Student: The target is the antitoxin Xre/MbcA/ParS toxin-binding domain-containing protein from an unclassified Acidovorax.

Target sequence: MNRHSESPENVPTPSHANADTKLDTAVTERTLLQRDLFLRAAEVFGSEGPMWMAKPHDLLNGKSPKEHATNEAGCSKVRQILNSIEYGGVV

Starting minibinder: SSEIDELILFLINLVKDDISEEIAKTIYSELKEEIKKNGGEISAKTVKKLIEKAYSILLKALANQ

Predicted complex (target, then binder):
């Protein structure tokens, strides 16, 4: 007959503004972390740093550092690898 | 030259889901100009400048949203 029953239950429109504000902050922090990783890779590998970030890596189960660095834990792992390479090479 | 374009597109691709096409074109143009200022050379120093400039433009764009 009619489908007048399900329309109004999904009208939480006002909370959009708050989510957008919170997203901007999180995106900014993630963006700064990504920048730092690419700068670190350039310090370790020179001009090949961006390529290193894009290539599969055994320590990341075949993912590239860029693919692995999608969350805070992944970024920390990539940073740890870069630091290990830089400090181990200087020993 | 195609190596330069690959690098610039790679850097833009990192963030393209967070920016408009207009801003992506701005980043492309700015990075090409930066490489030209450095004699067209892709050294470690130049690559770090490109990364810093790309993310500076991105962060400014995000702040204006």
């Amino acid at each position: 007959m009619n489908r007048h029953s399900e329309s109004p239950e999904n009208v939480p429109t006002p909370s959009h503004a708050n989510a957008d504000t919170k997203l901007d902050t999180a995106v900014t922090e993630r963006t700064l972390l990504q920048r730092d990783l690419f700068l670190r890779a350039a310090e370790v590998f020179g001009s090949e740093g961006p390529m290193w970030m894009a290539k599969p890596h055994d320590l990341l189960n075949g993912k590239s550092p860029k693919e692995h660095a999608t969350n805070e834990a992944g970024c920390s792992k990539v940073r740890q690898i870069l630091n290990s390479i830089e400090y181990g090479g200087v020993v | 030259s195609s190596e330069i374009d690959e690098l610039i597109l790679f850097l833009i691709n990192l963030v393209k889901d967070d920016i408009s096409e207009e801003i992506a074109k701005t980043i492309y143009s700015e990075l090409k100009e930066e490489i030209k200022k450095n004699g067209g050379e892709i050294s470690a120093k130049t690559v770090k400048k490109l990364i810093e400039k790309a993310y500076s433009i991105l962060l400014k764009a995000l702040a204006n949203q």

Every structure and binding effect discussed here is computed rather than measured.

Tell me whether the binder substitution E52Y makes binding better or worse than in the starting design.

Tutor: Neither; predicted binding looks about equal. Binder E52, in helix 3, rests against target L39. Tyrosine keeps that contact and reaches target R35, but contacts elsewhere are both gained and lost. The starting design remains the reference, the best design so far, on which each mutant is built.

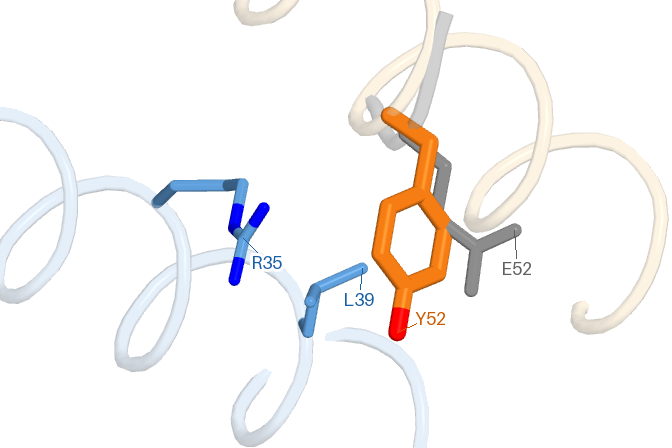
E52Y beside target R35 and L39, with the old side chain gray, the new one orange and target residues blue. Each close-up shows one of several predicted models, with close polar atoms joined by dashes; only those that persist from model to model count as bonds in the text.

Student: How would E52P change the interaction with the target?

Tutor: It would weaken it greatly, by prediction, leaving no reliable bound arrangement. Proline lacks the backbone NH that a helix uses for hydrogen bonding, so it probably distorts helix 3, a greater cost than losing one contact with target L39.

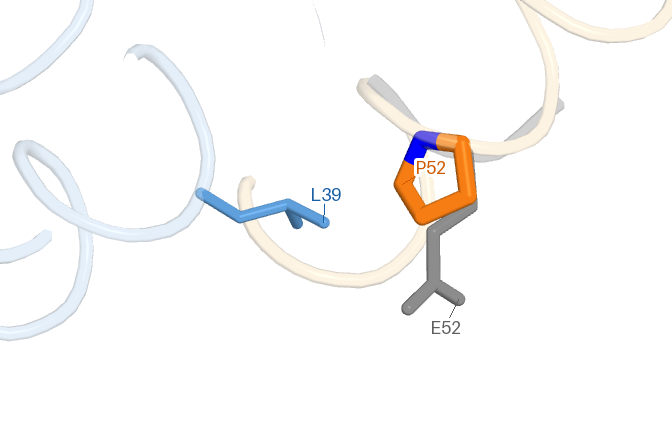
E52P with target L39.

Student: Would L59T likely compromise the binder's hold on the target?

Tutor: Yes, the predicted hold is weaker. This helix 3 leucine lies against target T31 and L32, while threonine only grazes them and nearby T28. The shorter, more polar side chain seems unable to cover that patch.

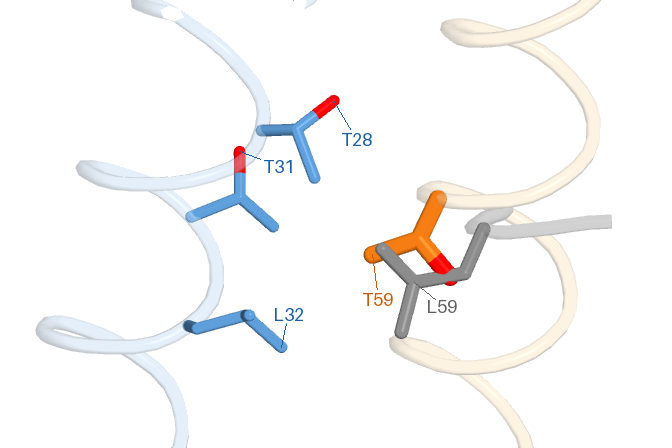
L59T with target T28, T31 and L32.

Student: Is V47N likely to strengthen binding?

Tutor: No, it is predicted to weaken it severely. Binder V47, early in helix 3, fits against target S47 and P50, and with asparagine no convincing complex emerges. An amide is probably costly to bury against a proline ring, which offers no hydrogen bonds to replace those made with water.

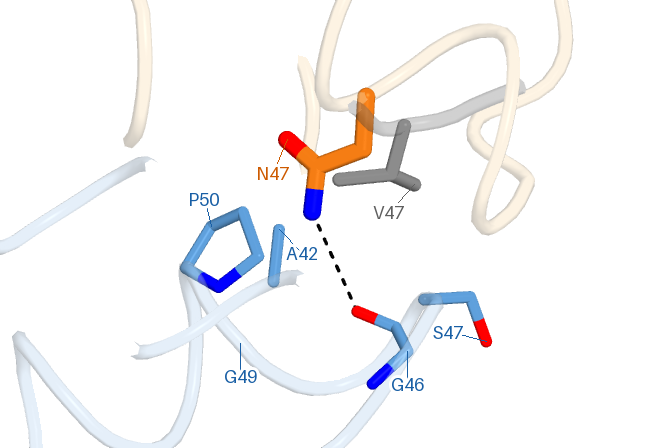
V47N with target A42, G46, S47 and P50.

Student: Does the Y55T mutant weaken or strengthen the association?

Tutor: It weakens the modelled association. Binder Y55, in helix 3, spans target T31, Q34 and R35. Threonine keeps T31 and R35, even hydrogen bonding to the latter, but loses Q34. Neither that bond nor new contacts elsewhere with target V27 and T28 appear to make up for the broad ring.

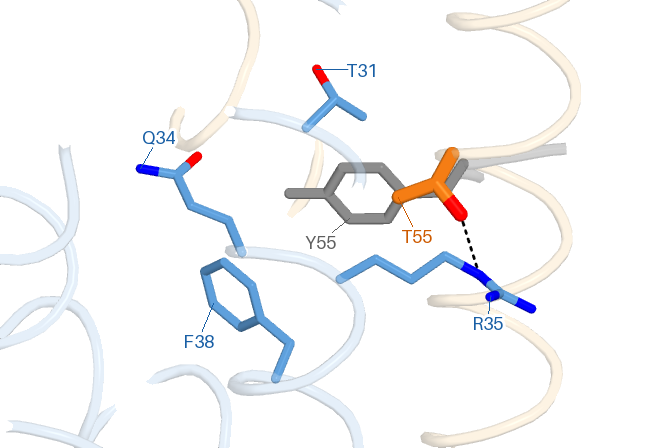
Y55T with target T31, Q34, R35 and F38.

Student: Tell me whether D18H binds better or worse than the reference.

Tutor: Neither; computed binding is about the same. Binder D18 sits in a loop and only brushes target V27 and R30, and histidine finds no lasting partner. Some contacts shift elsewhere, but this position seems to contribute little with either residue.

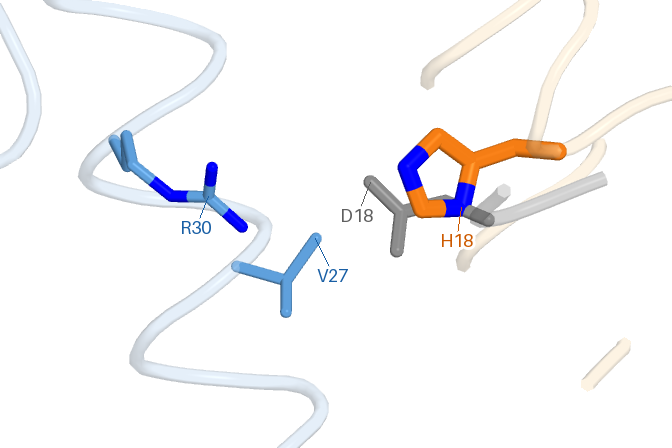
D18H with target V27 and R30.

Student: How would S43T change the interaction?

Tutor: It likely wouldn't change it, according to the prediction. In this binder loop, serine and threonine alike just skim target S47, so the added methyl group apparently has little to gain or disturb.

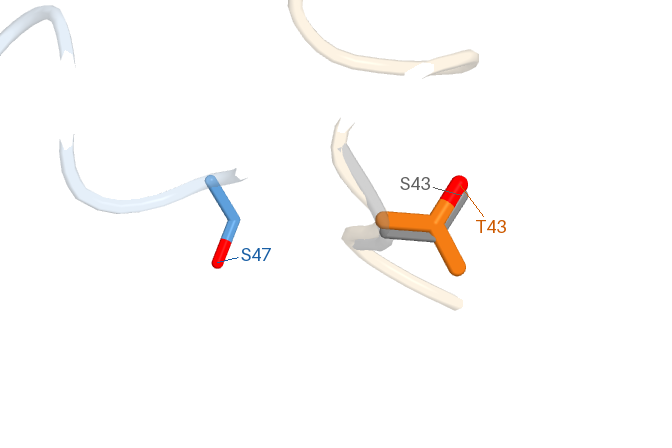
S43T near target S47, with the old binder superimposed on the new pose.

Student: Would A44M likely loosen the binder's hold?

Tutor: Unlikely; the hold is expected to stay the same. At the start of helix 3, alanine touches target G46, whereas methionine lies against target E43. Binder K48 also loses contact with target A42. The longer side chain seems merely to trade one contact for another.

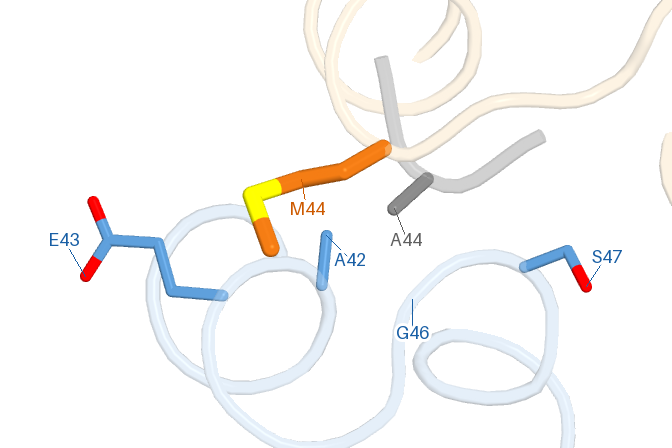
A44M with target A42, E43, G46 and S47.

Student: Is I51Y likely to improve binding?

Tutor: No, predicted binding is far weaker, and the mutant cannot be placed on the target with confidence. Binder I51, in helix 3, nestles against the hydrophobic target residues F38 and L39. Tyrosine is probably too bulky for that space, and it may bury its hydroxyl without a partner.

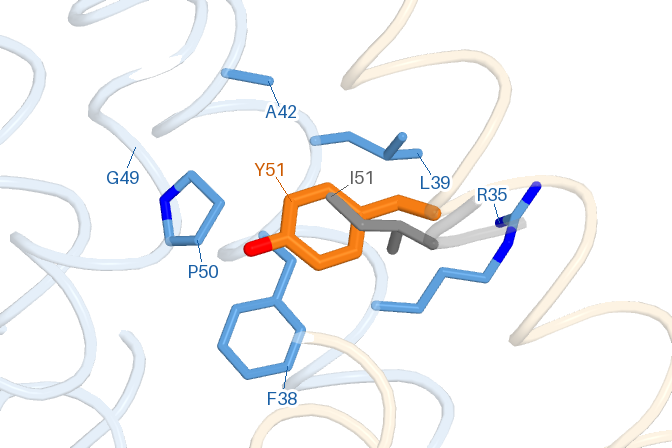
I51Y with target F38, L39 and their neighbors.

Student: Does Y55D weaken or strengthen the association?

Tutor: It weakens it sharply in the prediction, which yields no trustworthy complex. Aspartate might look like a partner for target R35, but it is too short to replace the ring across target T31, Q34 and R35, and its charge is probably expensive to bury.

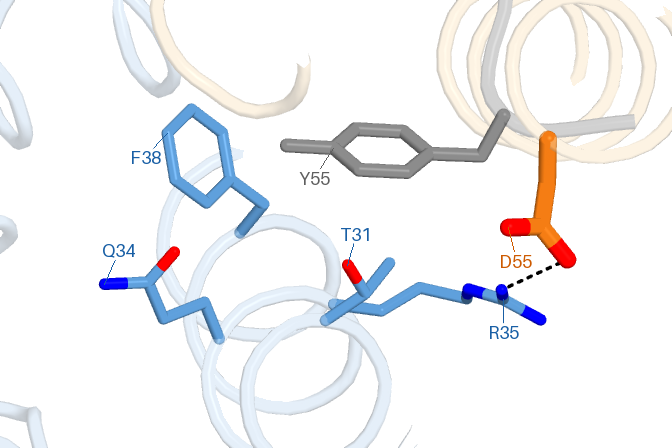
Y55D with target T31, Q34, R35 and F38.

Student: Tell me whether L14N leaves binding better or worse.

Tutor: Neither; modelled binding is roughly equal. In helix 1, asparagine meets target F38 and K66 just as leucine does, although helix 3 loses contacts with target A42 and L32. This site may be open enough to water to accept a polar group of similar size.

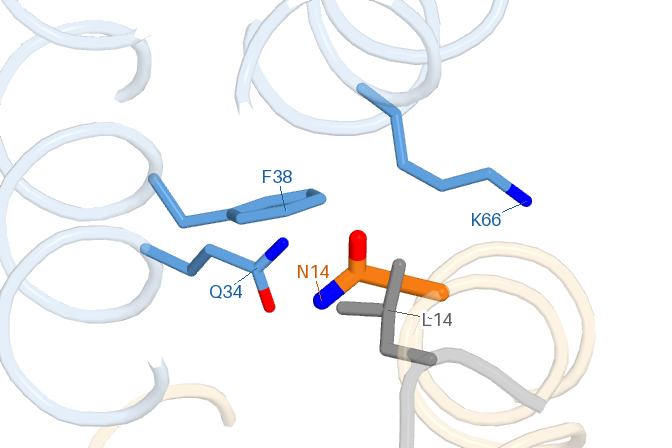
L14N with target Q34, F38 and K66.

Student: How would K48A affect the interaction?

Tutor: It is predicted to make little difference. This helix 3 lysine lies along target L39 and A42 and forms a salt bridge with target E43, while alanine scarcely reaches L39. Exposed salt bridges often add little because water competes for both charges, which may be the case here.

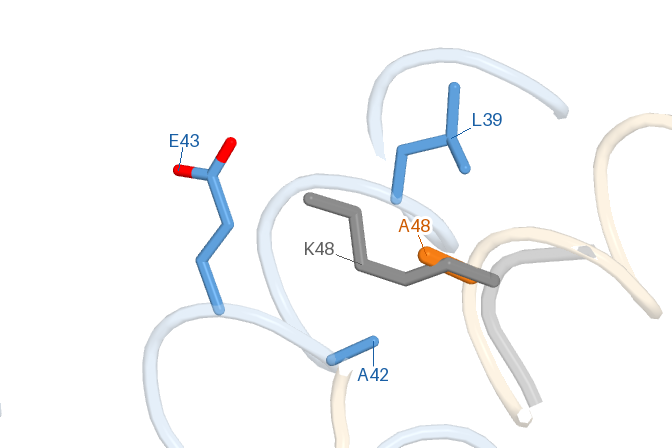
K48A with target L39, A42 and E43.

Student: Would Y55N likely compromise the hold?

Tutor: Yes, the computed hold is far weaker, with no dependable binding pose. Asparagine is neutral yet fares like aspartate, so charge alone cannot explain the losses at this position. Together with threonine, these mutants suggest that the surface around target T31, Q34 and R35 suits small polar residues poorly.

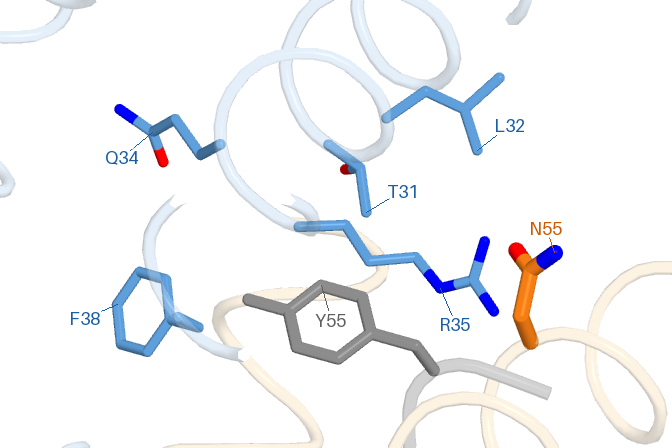
Y55N with target T31, L32, Q34, R35 and F38.

Student: Is Y55F likely to strengthen binding?

Tutor: Yes, predicted binding improves, and this mutant becomes the reference. Phenylalanine keeps the contacts with target T31, Q34 and R35 and adds target F38. Without the hydroxyl, the ring may settle more readily against that aromatic neighbor. Helix 1 contacts change too: binder N13 gains a backbone hydrogen bond with target K66, and binder L14 reaches target P50 and A54, while binder L7 leaves P50.

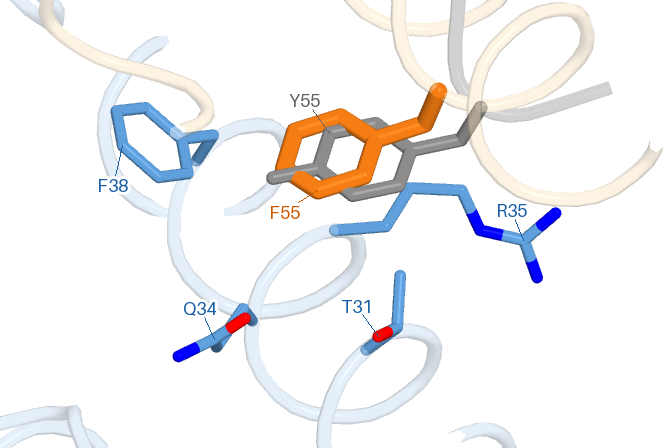
Y55F with target T31, Q34, R35 and F38.

Student: With Y55F carried forward, does K48I weaken or strengthen the association?

Tutor: It does neither in the prediction. In this reference, the lysine touches target L39 and A42. Isoleucine keeps only A42, and the bond from binder N13 to target K66 disappears. As with alanine, the lysine looks dispensable.

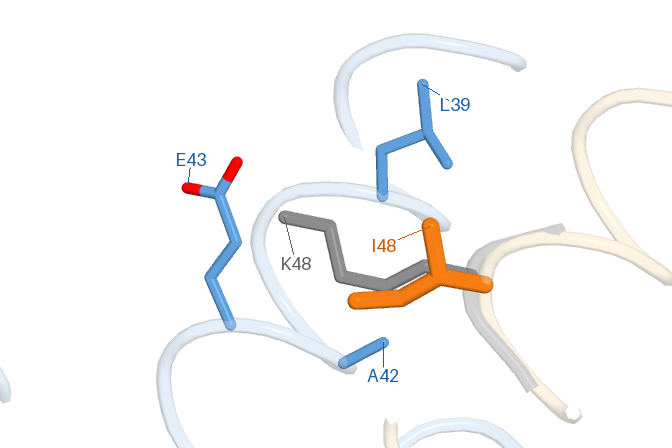
K48I with target L39, A42 and E43.

Student: Tell me whether F10M binds better or worse than the reference.

Tutor: Neither; expected binding is similar. Binder F10, in helix 1, covers target P50, M51 and A54. Methionine retains P50 and M51, and binder N13 again loses its bond to target K66. A flexible hydrophobic side chain seems an adequate stand-in for the ring, but the reference keeps F10.

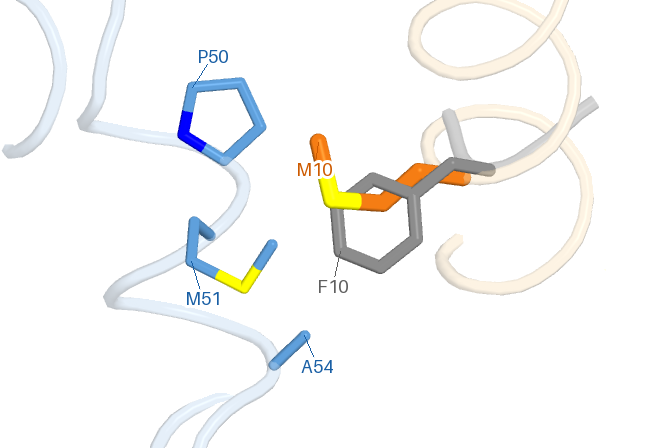
F10M with target P50, M51 and A54.

Student: How would V47T change the interaction?

Tutor: It would weaken it, as modelled. Threonine keeps valine's contacts with target S47 and P50 and adds target A42 and G46. Elsewhere, binder A44 leaves G46, binder D17 loses a salt bridge with target K66, and the backbone bond to K66 passes from binder N13 to L14. Threonine is nearly valine's shape, so burying its hydroxyl is the likely cost, consistent with the asparagine result here.

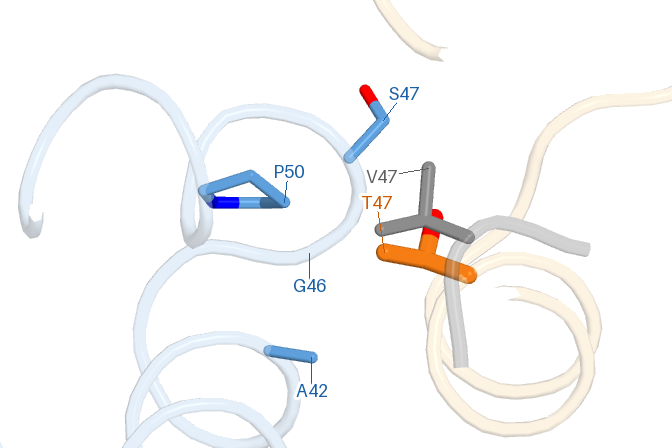
V47T with target A42, G46, S47 and P50.

Student: Would L7Y likely compromise the binder's hold?

Tutor: Unlikely; the hold is predicted to tighten, making this mutant the reference. Binder L7, in helix 1, has no persistent target contact once Y55F is present. Tyrosine reaches far enough to hydrogen bond with the backbone of target S47, plausibly anchoring the helix to that loop. Meanwhile, the backbone bond to target K66 moves from binder N13 to L14, and binder K48 leaves target A42.

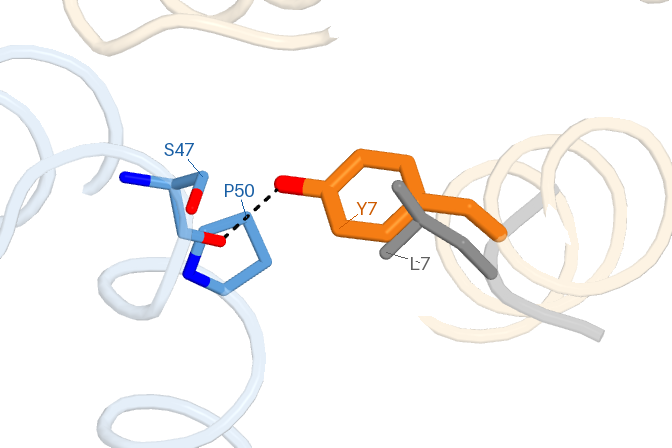
L7Y with target S47 and P50.

Student: Which design is best overall?

Tutor: The one carrying L7Y+Y55F. Its predicted binding is far better than that of the starting design, and its interface is modelled with confidence.

Final sequence: SSEIDEYILFLINLVKDDISEEIAKTIYSELKEEIKKNGGEISAKTVKKLIEKAFSILLKALANQ

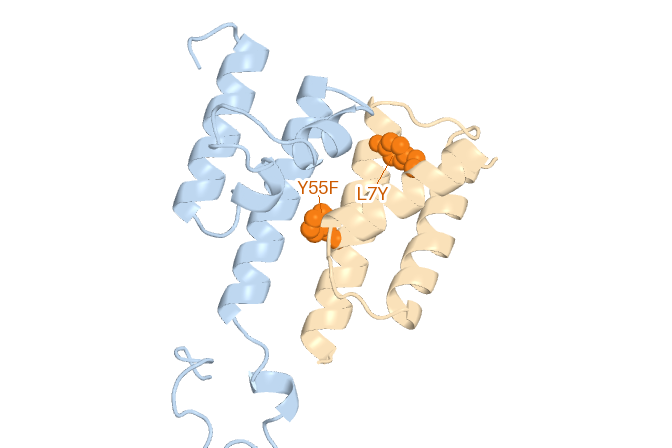
The whole final complex, with the target pale blue, the binder pale orange and side chains that differ from the start as orange spheres.

Student: What does this target want from a binder?

Tutor: The predictions favor a well-fitted nonpolar face on helix 3. That means binder V47 against target S47 and P50, binder I51 against target F38 and L39, and binder L59 long enough to cover target T31 and L32. At binder position 55 they favor an aromatic ring, with phenylalanine preferred to tyrosine, spanning target T31, Q34, R35 and F38.

On helix 1, they favor tyrosine at position 7, where it can bond to the backbone of target S47. Either phenylalanine or methionine serves at position 10, over target P50 and M51. Binder positions 14, 18, 43, 44 and 48 accept the substitutions tried without clear gain, as does position 52 with tyrosine.

The predictions argue against proline at binder position 52, a residue as bulky as tyrosine at 51, and small polar residues at 47, 55 or 59, even when they bring additional contacts.